# Mutating an antibody Fv against a YcfA family protein

A protein surface rich in charged side chains poses a problem of exchange: each polar group that a binder covers gives up water and needs something in return. The target here, a YcfA family protein from candidate-phyla bacteria, presented this problem to an antibody Fv. All structures and binding outcomes were computed, and none was measured.

Target sequence: MKLPPSAKNITARRLISALKRDGFHLTTGRRGVLLFRHPDGRKVEVHFHHSGQTFPPKTLKAMIEDAAWTIEDLKRLKLIP

Starting heavy-chain and light-chain variable domains: VH: QVQLQESGPGLVAPSQSLSITCTVSGFSLTDVHMNWVRQPPGKGLEWLGMILLNGNTNYNSALKSRLSISKDNSKSQVFLKMNSLHTDDTARYYCARSRRTIMTYWGQGTTLTVSS VL: DIVLTQSPASLSASVGETVTITCRASGNIRSYLAWYQQKQGKSPQLLVYYASTLADGVPSRFSGSGSGTQYSLKINSLQPEDFGSYYCQHYHSLPWTFGGGTKLEIK

Co-folded model of the target and the binder:
């Protein structure tokens, strides 16, 4: 999937909030590593140093793919306009 | 409009393999999860597994060793394969669509009888 | 695995009555619970999800409630078309499981 340029602005805070809104729940969290699980079996690891950080494009794409999010999902979750 | 239709062999001998096809229309398999659920005659519902919109699968652990779910997005088809059939596998088999977790649309089901 | 226990297994009631079907989970499922109706010879149809949210097109005489391990489906003012079987199903964790069902017979 090709991410739009606006996706580069997604912060750890916004990503974590979006995961929770999409029904993921935190199962493990320490030292800037959070593991989110969804009732349908999806899993997303979020690695960050601070809540305001963004992510390298390759890292961001991997998390979005693990979340099984489409572009429509990103818009719905307010991660892109 | 959303439609789901299962098709399968009807009657199969024990120890053989089953392949059931769910053909869908009115939506894309890349937007949804697809589920398989079965119901033995006169009994309740059993969730068998799912294929996620991205192609990843999850299976009922009791049946995982015998189940395989796959799909062909371009043909709008989802496949259930089950090996080493027993008479206990006699049931009506349904496919069902979920956006993520909620199975909102179901096919009418197809009956499999496993008998020698 | 989470086991869902429905009660009663069967129920007879008259048109116009109110009935309640219960579903108990063997562990906390945090309201990740759906209810389905299955009429004789037909596929299941979703009635309620997230314990209490009605699916589109479901009459308001149906309502779901509960939390934690205890859940209920209430049908007010039964209609002839409500005859059939009812199943709860959790989607809290894998595997997803169904309750054993409740057969509703209308007198």
């Amino acid at each position: 999937m090709k991410l739009p340029p606006s996706a580069k602005n997604i912060t750890a805070r916004r990503l974590i909030s979006a995961l929770k809104r999409d029904g993921f729940h935190l199962t493990t969290g320490r030292r800037g590593v959070l593991l989110f699980r969804h009732p349908d079996g999806r899993k997303v690891e979020v690695h960050f140093h601070h809540s305001g950080q963004t992510f390298p494009p390759k890292t961001l794409k991997a998390m979005i793919e693990d979340a099984a999010w489409t572009i429509e999902d990103l818009k719905r979750l307010k991660l892109i306009p | 409009q959303v439609q789901l239709q299962e098709s399968g062999p009807g009657l199969v001998a024990p120890s053989q393999s089953l392949s059931i096809t769910c053909t869908v229309s009115g939506f894309s398999l890349t937007d949804v999860h697809m589920n398989w659920v079965r119901q033995p005659p006169g009994k309740g519902l059993e969730w068998l597994g799912m294929i996620l919109l991205n192609g990843n699968t999850n299976y009922n652990s009791a049946l995982k060793s015998r189940l395989s779910i796959s799909k062909d997005n371009s043909k709008s088809q989802v496949f259930l394969k089950m090996n080493s059939l027993h008479t206990d596998d006699t049931a009506r088999y349904y496919c069902a669509r979920s956006r993520r977790t909620i199975m909102t649309y179901w096919g009418q089901g197809t009956t499999l009888t496993v008998s020698s | 695995d989470i086991v869902l226990t429905q009660s009663p297994a069967s129920l007879s009631a008259s048109v116009g009555e109110t009935v309640t079907i219960t579903c108990r989970a063997s562990g906390n499922i945090r309201s990740y619970l759906a209810w389905y109706q299955q009429k004789q010879g037909k596929s299941p149809q979703l009635l309620v999800y997230y314990a209490s949210t009605l699916a589109d097109g479901v009459p308001s005489r149906f309502s779901g409630s509960g939390s934690g391990t205890q859940y209920s489906l209430k049908i007010n003012s039964l209609q002839p078309e409500d005859f059939g079987s009812y199943y709860c199903q959790h989607y809290h964790s894998l595997p997803w499981t169904f309750g054993g069902g409740t057969k509703l017979e209308i007198k």

Residues were numbered sequentially along each chain. A script chose the mutations, and each candidate was compared with the parent sequence, the best design up to that point. The first parent could not be placed reliably on the target.

## 1. Heavy-chain L52→V

With heavy-chain L52→V, the binder was predicted to hold the target less tightly. Valine shortened this CDR-H2 side chain and moved its branch next to the backbone. Neither version had a dependable position on the target, so the decline could not be traced to a contact.

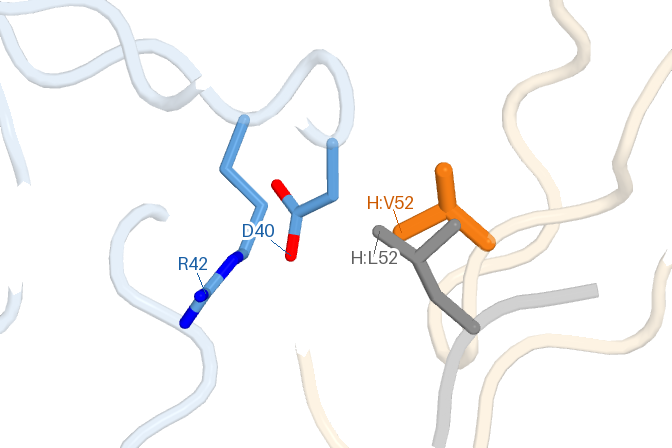
Heavy-chain L52→V with target D40 and R42, the old side chain in gray, the new one in orange and target residues in blue. These views use one predicted model apiece and draw its polar contacts as dashes; the discussion ignores those that don't recur across predictions.

## 2. Heavy-chain N54→S

As a result of heavy-chain N54→S, predicted affinity was lost. Serine kept this CDR-H2 position polar, but had less reach and fewer ways to form hydrogen bonds than asparagine. Whether that mattered was unclear, since the binding geometry remained unresolved.

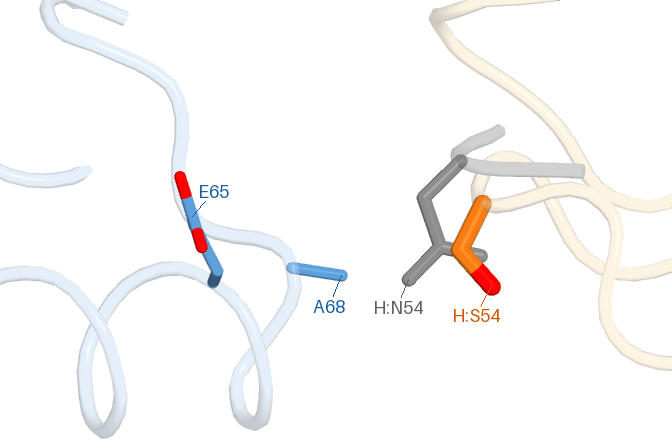
Heavy-chain N54→S with target E65 and A68.

## 3. Heavy-chain N58→E

Heavy-chain N58→E: a worse binder in the model. A neutral CDR-H2 amide became a longer, negatively charged side chain that could accept hydrogen bonds but not donate them. No trustworthy complex emerged to explain the result.

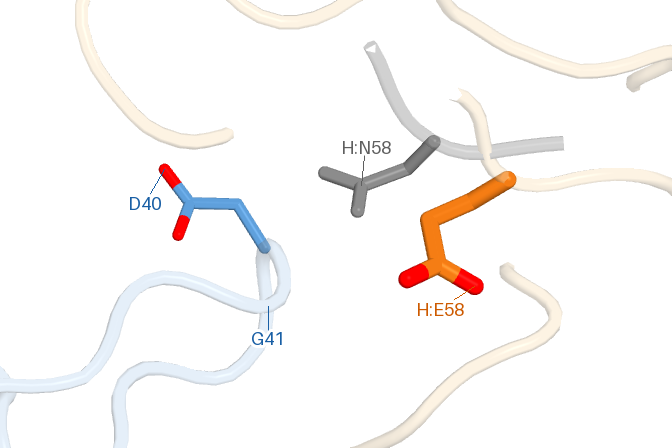
Heavy-chain N58→E with target D40 and G41.

## 4. Light-chain Y91→I + S93→L

Light-chain Y91→I + S93→L was expected to lower affinity for the target. Both mutations replaced hydroxyl-bearing residues in CDR-L3 with aliphatic ones. The added hydrophobicity did not settle the Fv on a site, and the two effects could not be separated.

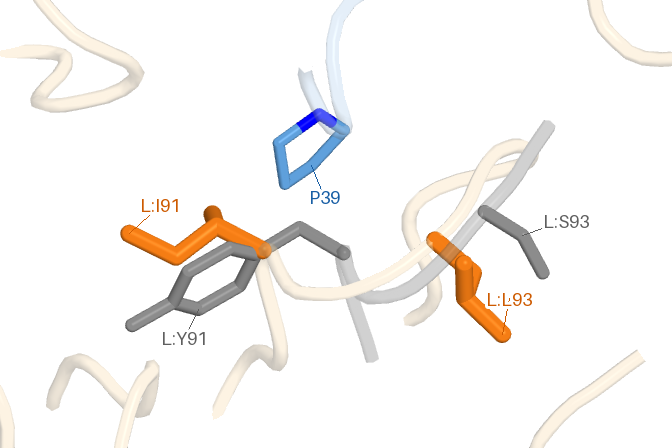
Light-chain Y91→I + S93→L with target P39.

## 5. Heavy-chain T101→L + light-chain H92→E + S93→N

The model suggested that heavy-chain T101→L + light-chain H92→E + S93→N hindered recognition of the target. CDR-H3 gained a larger nonpolar side chain, while CDR-L3 gained an acid and an amide. The placement stayed uncertain, and the result applied only to the combination.

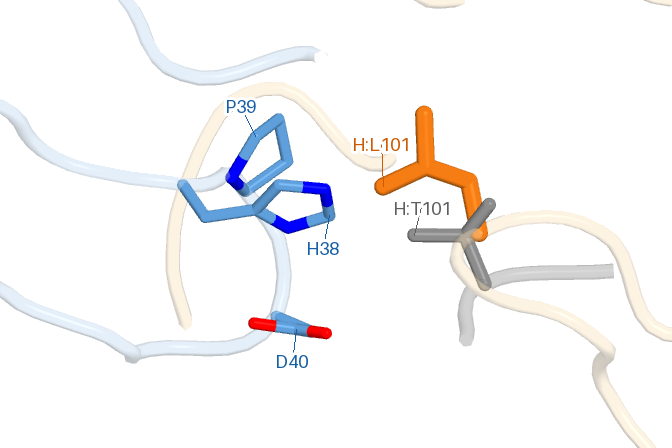
Heavy-chain T101→L with target H38, P39 and D40.

## 6. Heavy-chain L52→V + T101→S + light-chain R30→Q

With heavy-chain L52→V + T101→S + light-chain R30→Q, the modelled binder appeared to bind less tightly. The mutations trimmed side chains in CDR-H2 and CDR-H3 and removed a positive charge from CDR-L1. Valine had already fared poorly alone, but no reliable contacts showed what its companions added.

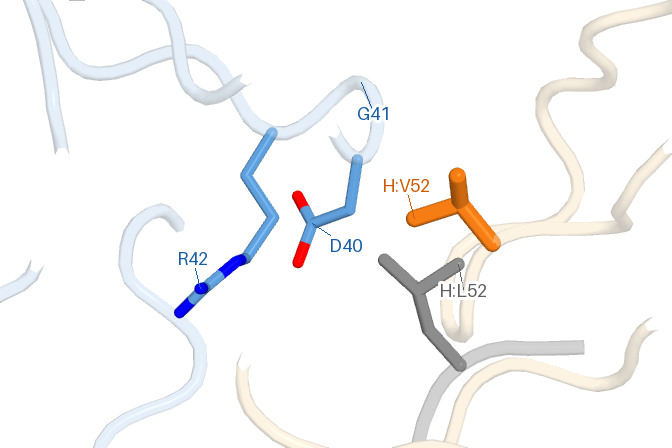
Heavy-chain L52→V with target D40, G41 and R42.

## 7. Heavy-chain L52→P + R100→Y

As a result of heavy-chain L52→P + R100→Y, computed affinity fell. Proline constrained the CDR-H2 backbone, and tyrosine replaced a flexible CDR-H3 cation with a neutral ring. Either could have altered a loop's shape, though the complex was too uncertain to tell.

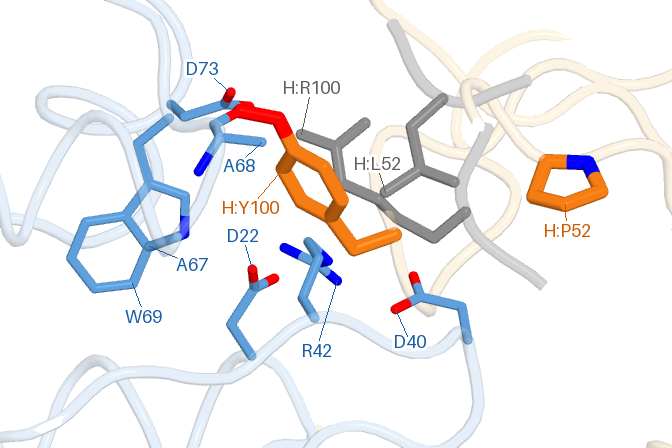
Heavy-chain L52→P + R100→Y with target residues including D22, D40, R42, A68 and D73.

## 8. Heavy-chain M50→R + light-chain Y32→W + L94→K

Heavy-chain M50→R + light-chain Y32→W + L94→K: a worse binder by prediction. Hydrophobic residues in CDR-H2 and CDR-L3 became cations, and a CDR-L1 ring grew larger. The extra charge and bulk brought no well-defined interface, leaving the cause of the decline open.

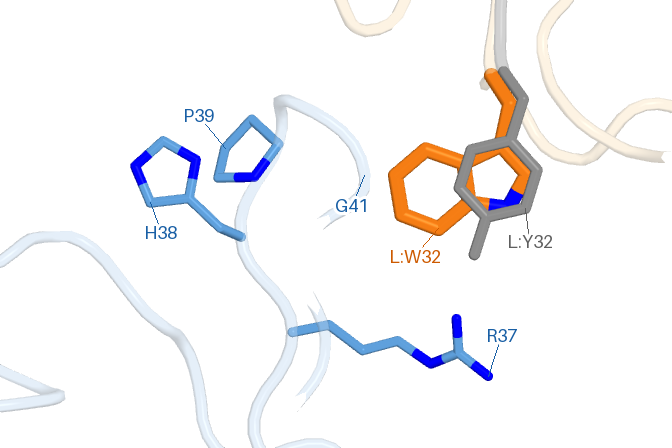
Light-chain Y32→W with target R37, H38, P39 and G41, the old binder superimposed on the new pose.

## 9. Heavy-chain N56→K

Heavy-chain N56→K was expected to raise affinity for the target. Where the asparagine-bearing parent had lacked a credible placement, the new CDR-H2 lysine formed a salt bridge with target D66. Its length and positive charge suited an exposed carboxylate, and the pairing plausibly helped orient the Fv. This candidate became the parent sequence.

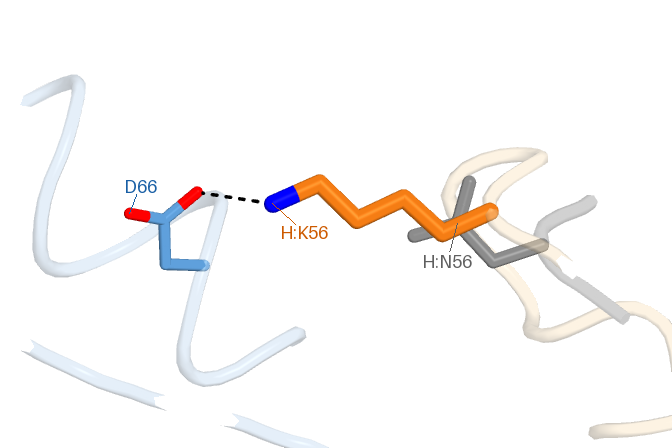
Heavy-chain N56→K with target D66.

## 10. Heavy-chain T101→L + light-chain Y91→L + S93→N

The model suggested that heavy-chain T101→L + light-chain Y91→L + S93→N enhanced recognition of the target. In CDR-H3, threonine had only grazed target H38, P39 and D40, whereas leucine rested against H38 and P39, whose rings offered surface for a nonpolar side chain. Both light-chain positions made only marginal contact with target P39, before and after. Heavy-chain R100 also ceased to lie near target R42, which may have eased repulsion between the two cations.

The leucine packing was a plausible contributor, but it was not tested alone, and T101→L and S93→N had both appeared in the unsuccessful candidate 5, on a different parent. All three mutations were carried forward.

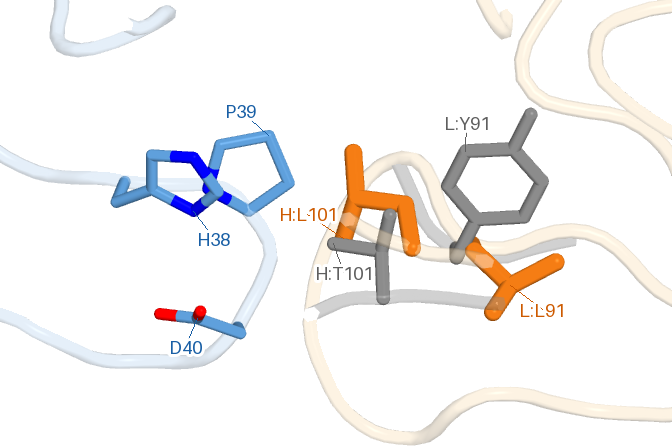
Heavy-chain T101→L + light-chain Y91→L with target H38, P39 and D40.

## 11. Heavy-chain L53→V + L101→F

With heavy-chain L53→V + L101→F, the binder was predicted to bind far less tightly. In the parent, heavy-chain L53 in CDR-H2 had lain against target A68, and L101 against target H38 and P39. The candidate no longer had a dependable placement at all. Valine may have been too short or phenylalanine too bulky; in either case, keeping both positions hydrophobic was not enough. The parent sequence was retained.

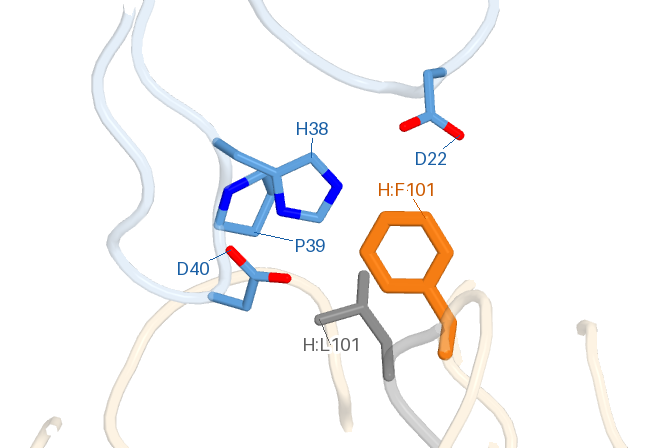
Heavy-chain L101→F with target D22, H38, P39 and D40.

## 12. Heavy-chain N58→E

As a result of heavy-chain N58→E, now made in the improved parent, predicted affinity was neither appreciably gained nor lost. Asparagine had formed a hydrogen bond to the backbone of target D40, while glutamate merely brushed D40 and G41. The hydrogen bond from heavy-chain N54 to the target E65 backbone disappeared too, as did the salt bridge between heavy-chain K56 and target D66. The contacts did not explain why these losses cost so little. Glutamate had helped in neither background, and N58 was kept.

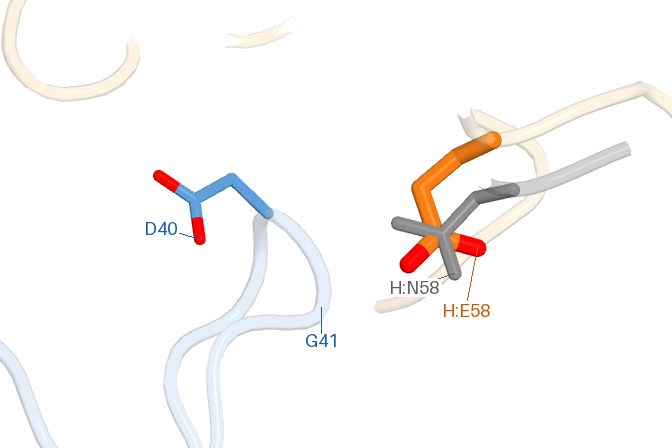
Heavy-chain N58→E with target D40 and G41.

## 13. Heavy-chain H33→F + light-chain Y32→L

Heavy-chain H33→F + light-chain Y32→L: a better binder in the model. The CDR-H1 histidine had formed a hydrogen bond with target D40. Phenylalanine gave that up and instead lay across target D40, R42 and A68, reaching residues from a loop, a strand and a second loop. In CDR-L1, leucine preserved the contact that tyrosine had made with target P39.

Even charged residues have nonpolar carbons, and covering these broadly may have been worth more than the hydrogen bond. The smaller light-chain residue could also have contributed. Both mutations entered the parent sequence.

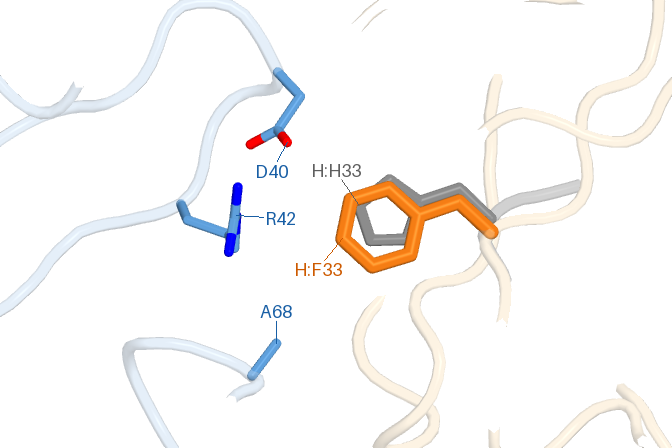
Heavy-chain H33→F with target D40, R42 and A68.

## 14. Heavy-chain L53→N

Heavy-chain L53→N was expected to raise affinity for the target. Leucine had offered only nonpolar contact with target A68, whereas the similarly sized asparagine formed a hydrogen bond to that residue's backbone. An alanine in a loop can leave its main chain accessible, and the amide probably supplied a polar partner that leucine could not. As the sole change, this mutation accounted for the predicted gain, and it was carried forward.

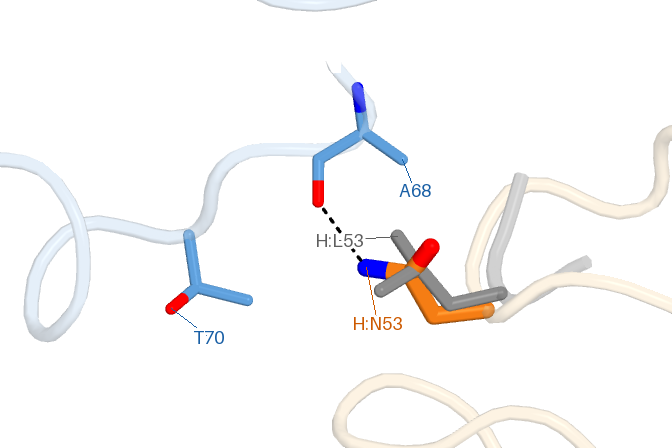
Heavy-chain L53→N with target A68 and T70.

## 15. Heavy-chain F33→Q + K56→Y + light-chain W96→F

The model suggested that heavy-chain F33→Q + K56→Y + light-chain W96→F severely hindered recognition of the target. The complex could no longer be positioned with confidence. Glutamine removed the ring that had covered target D40, R42 and A68. In CDR-L3, W96 had leaned on target D40 and formed a hydrogen bond to the P39 backbone, which phenylalanine, lacking the indole NH, could not reproduce.

Heavy-chain K56 had by then no persistent target contact, so the other two mutations were the likelier causes, although none was isolated. The parent sequence stood.

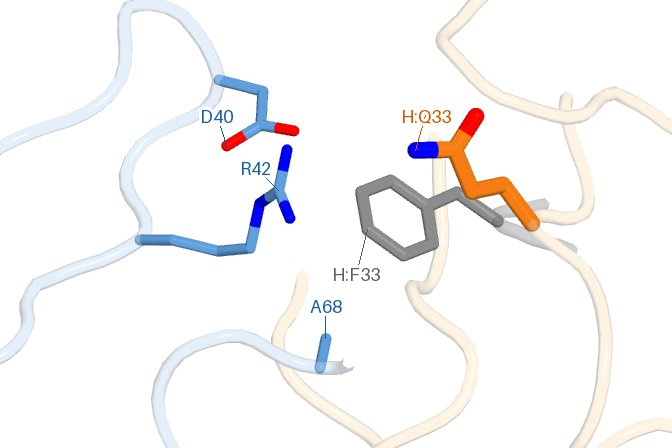
Heavy-chain F33→Q with target D40, R42 and A68.

## 16. Heavy-chain F33→H + R99→E + light-chain H92→Y

With heavy-chain F33→H + R99→E + light-chain H92→Y, the modelled binder appeared to bind less tightly. The restored histidine only skimmed target D40 and R42, recovering neither its earlier hydrogen bond nor the coverage of phenylalanine. Heavy-chain position 99 in CDR-H3 had no lasting target contact with either charge, and light-chain position 92 stayed at the fringe of target P39.

Packing was also lost between heavy-chain R100 and target R76, and between light-chain L32 and target P39. The result was consistent with a preference for F33, but the charge reversal could have acted indirectly. None of the mutations was kept.

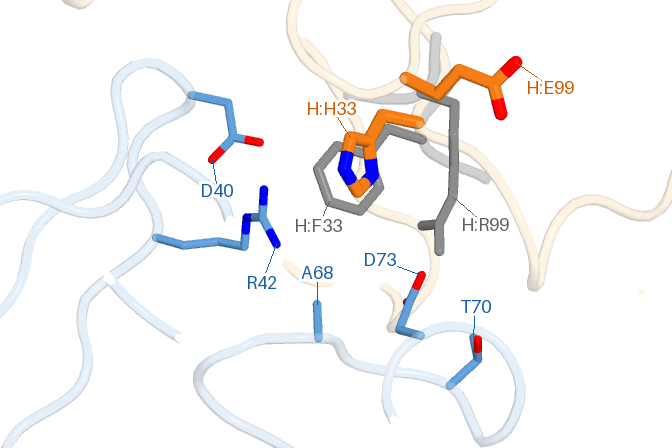
Heavy-chain F33→H + R99→E with target D40, R42, A68, T70 and D73.

## 17. Heavy-chain N53→F

As a result of heavy-chain N53→F, much predicted affinity was lost. The hydrogen bond to the target A68 backbone gave way to ring contacts with A68 and T70, and heavy-chain F33 lost its own hold on A68. The larger side chain thus seemed both to remove a polar anchor and to disturb a neighbour. This agreed with the earlier advantage of asparagine over leucine, and N53 was retained.

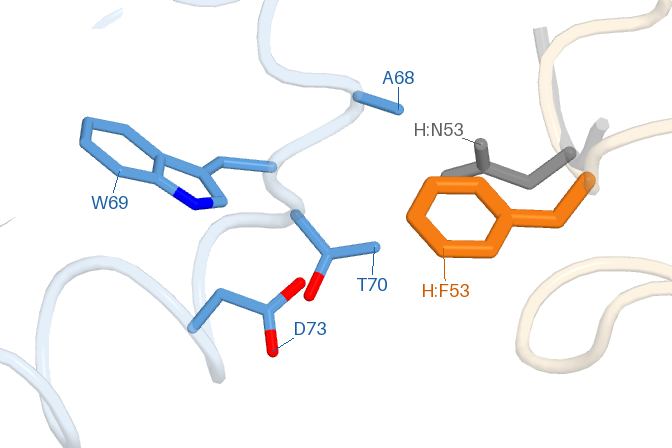
Heavy-chain N53→F with target A68, W69, T70 and D73.

## The resulting design and the preferences of the site

Candidate 14 was the best design overall, with a confidently modelled interface and far better predicted binding than the start. It carried heavy-chain H33→F + L53→N + N56→K + T101→L and light-chain Y32→L + Y91→L + S93→N.

Final sequence: VH: QVQLQESGPGLVAPSQSLSITCTVSGFSLTDVFMNWVRQPPGKGLEWLGMILNNGKTNYNSALKSRLSISKDNSKSQVFLKMNSLHTDDTARYYCARSRRLIMTYWGQGTTLTVSS VL: DIVLTQSPASLSASVGETVTITCRASGNIRSLLAWYQQKQGKSPQLLVYYASTLADGVPSRFSGSGSGTQYSLKINSLQPEDFGSYYCQHLHNLPWTFGGGTKLEIK

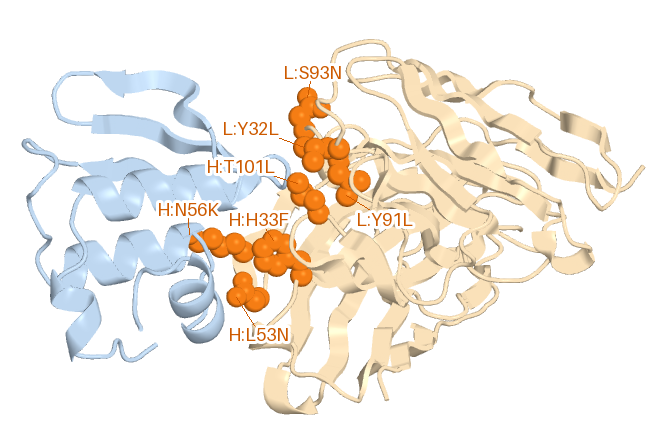
The final complex, with the target in pale blue, the binder in pale orange and the side chains that differ from the start as orange spheres.

The predictions favored a binder that enclosed the target segment from H38 to R42 with well-fitted hydrophobic side chains. Heavy-chain F33 spanned target D40, R42 and A68, supported by heavy-chain M50 against D40 and L52 against R42. Heavy-chain L101 met target H38 and P39, light-chain L32 met P39, and light-chain L94 met D40 and G41. Light-chain W96 combined packing against target D40 with a hydrogen bond to the P39 backbone. Support for these residues came largely from the modelled contacts and from combined mutations.

Along CDR-H2, the predictions favored small amides facing the target's main chain: heavy-chain N53 at A68, N54 at E65 and N58 at D40. The evidence was firmest for N53, whereas N58 could be replaced at little predicted cost. Charge had a less settled role. Heavy-chain K56 helped when introduced, but its salt bridge did not persist, and heavy-chain R100 remained against target R76 despite their like charges.

The clearest thing to avoid was a large nonpolar ring at heavy-chain position 53. The predictions also disfavored shortening heavy-chain L52, seen only before the pose had settled, and combinations that made heavy-chain position 33 polar, enlarged heavy-chain L101 or removed the indole of light-chain W96.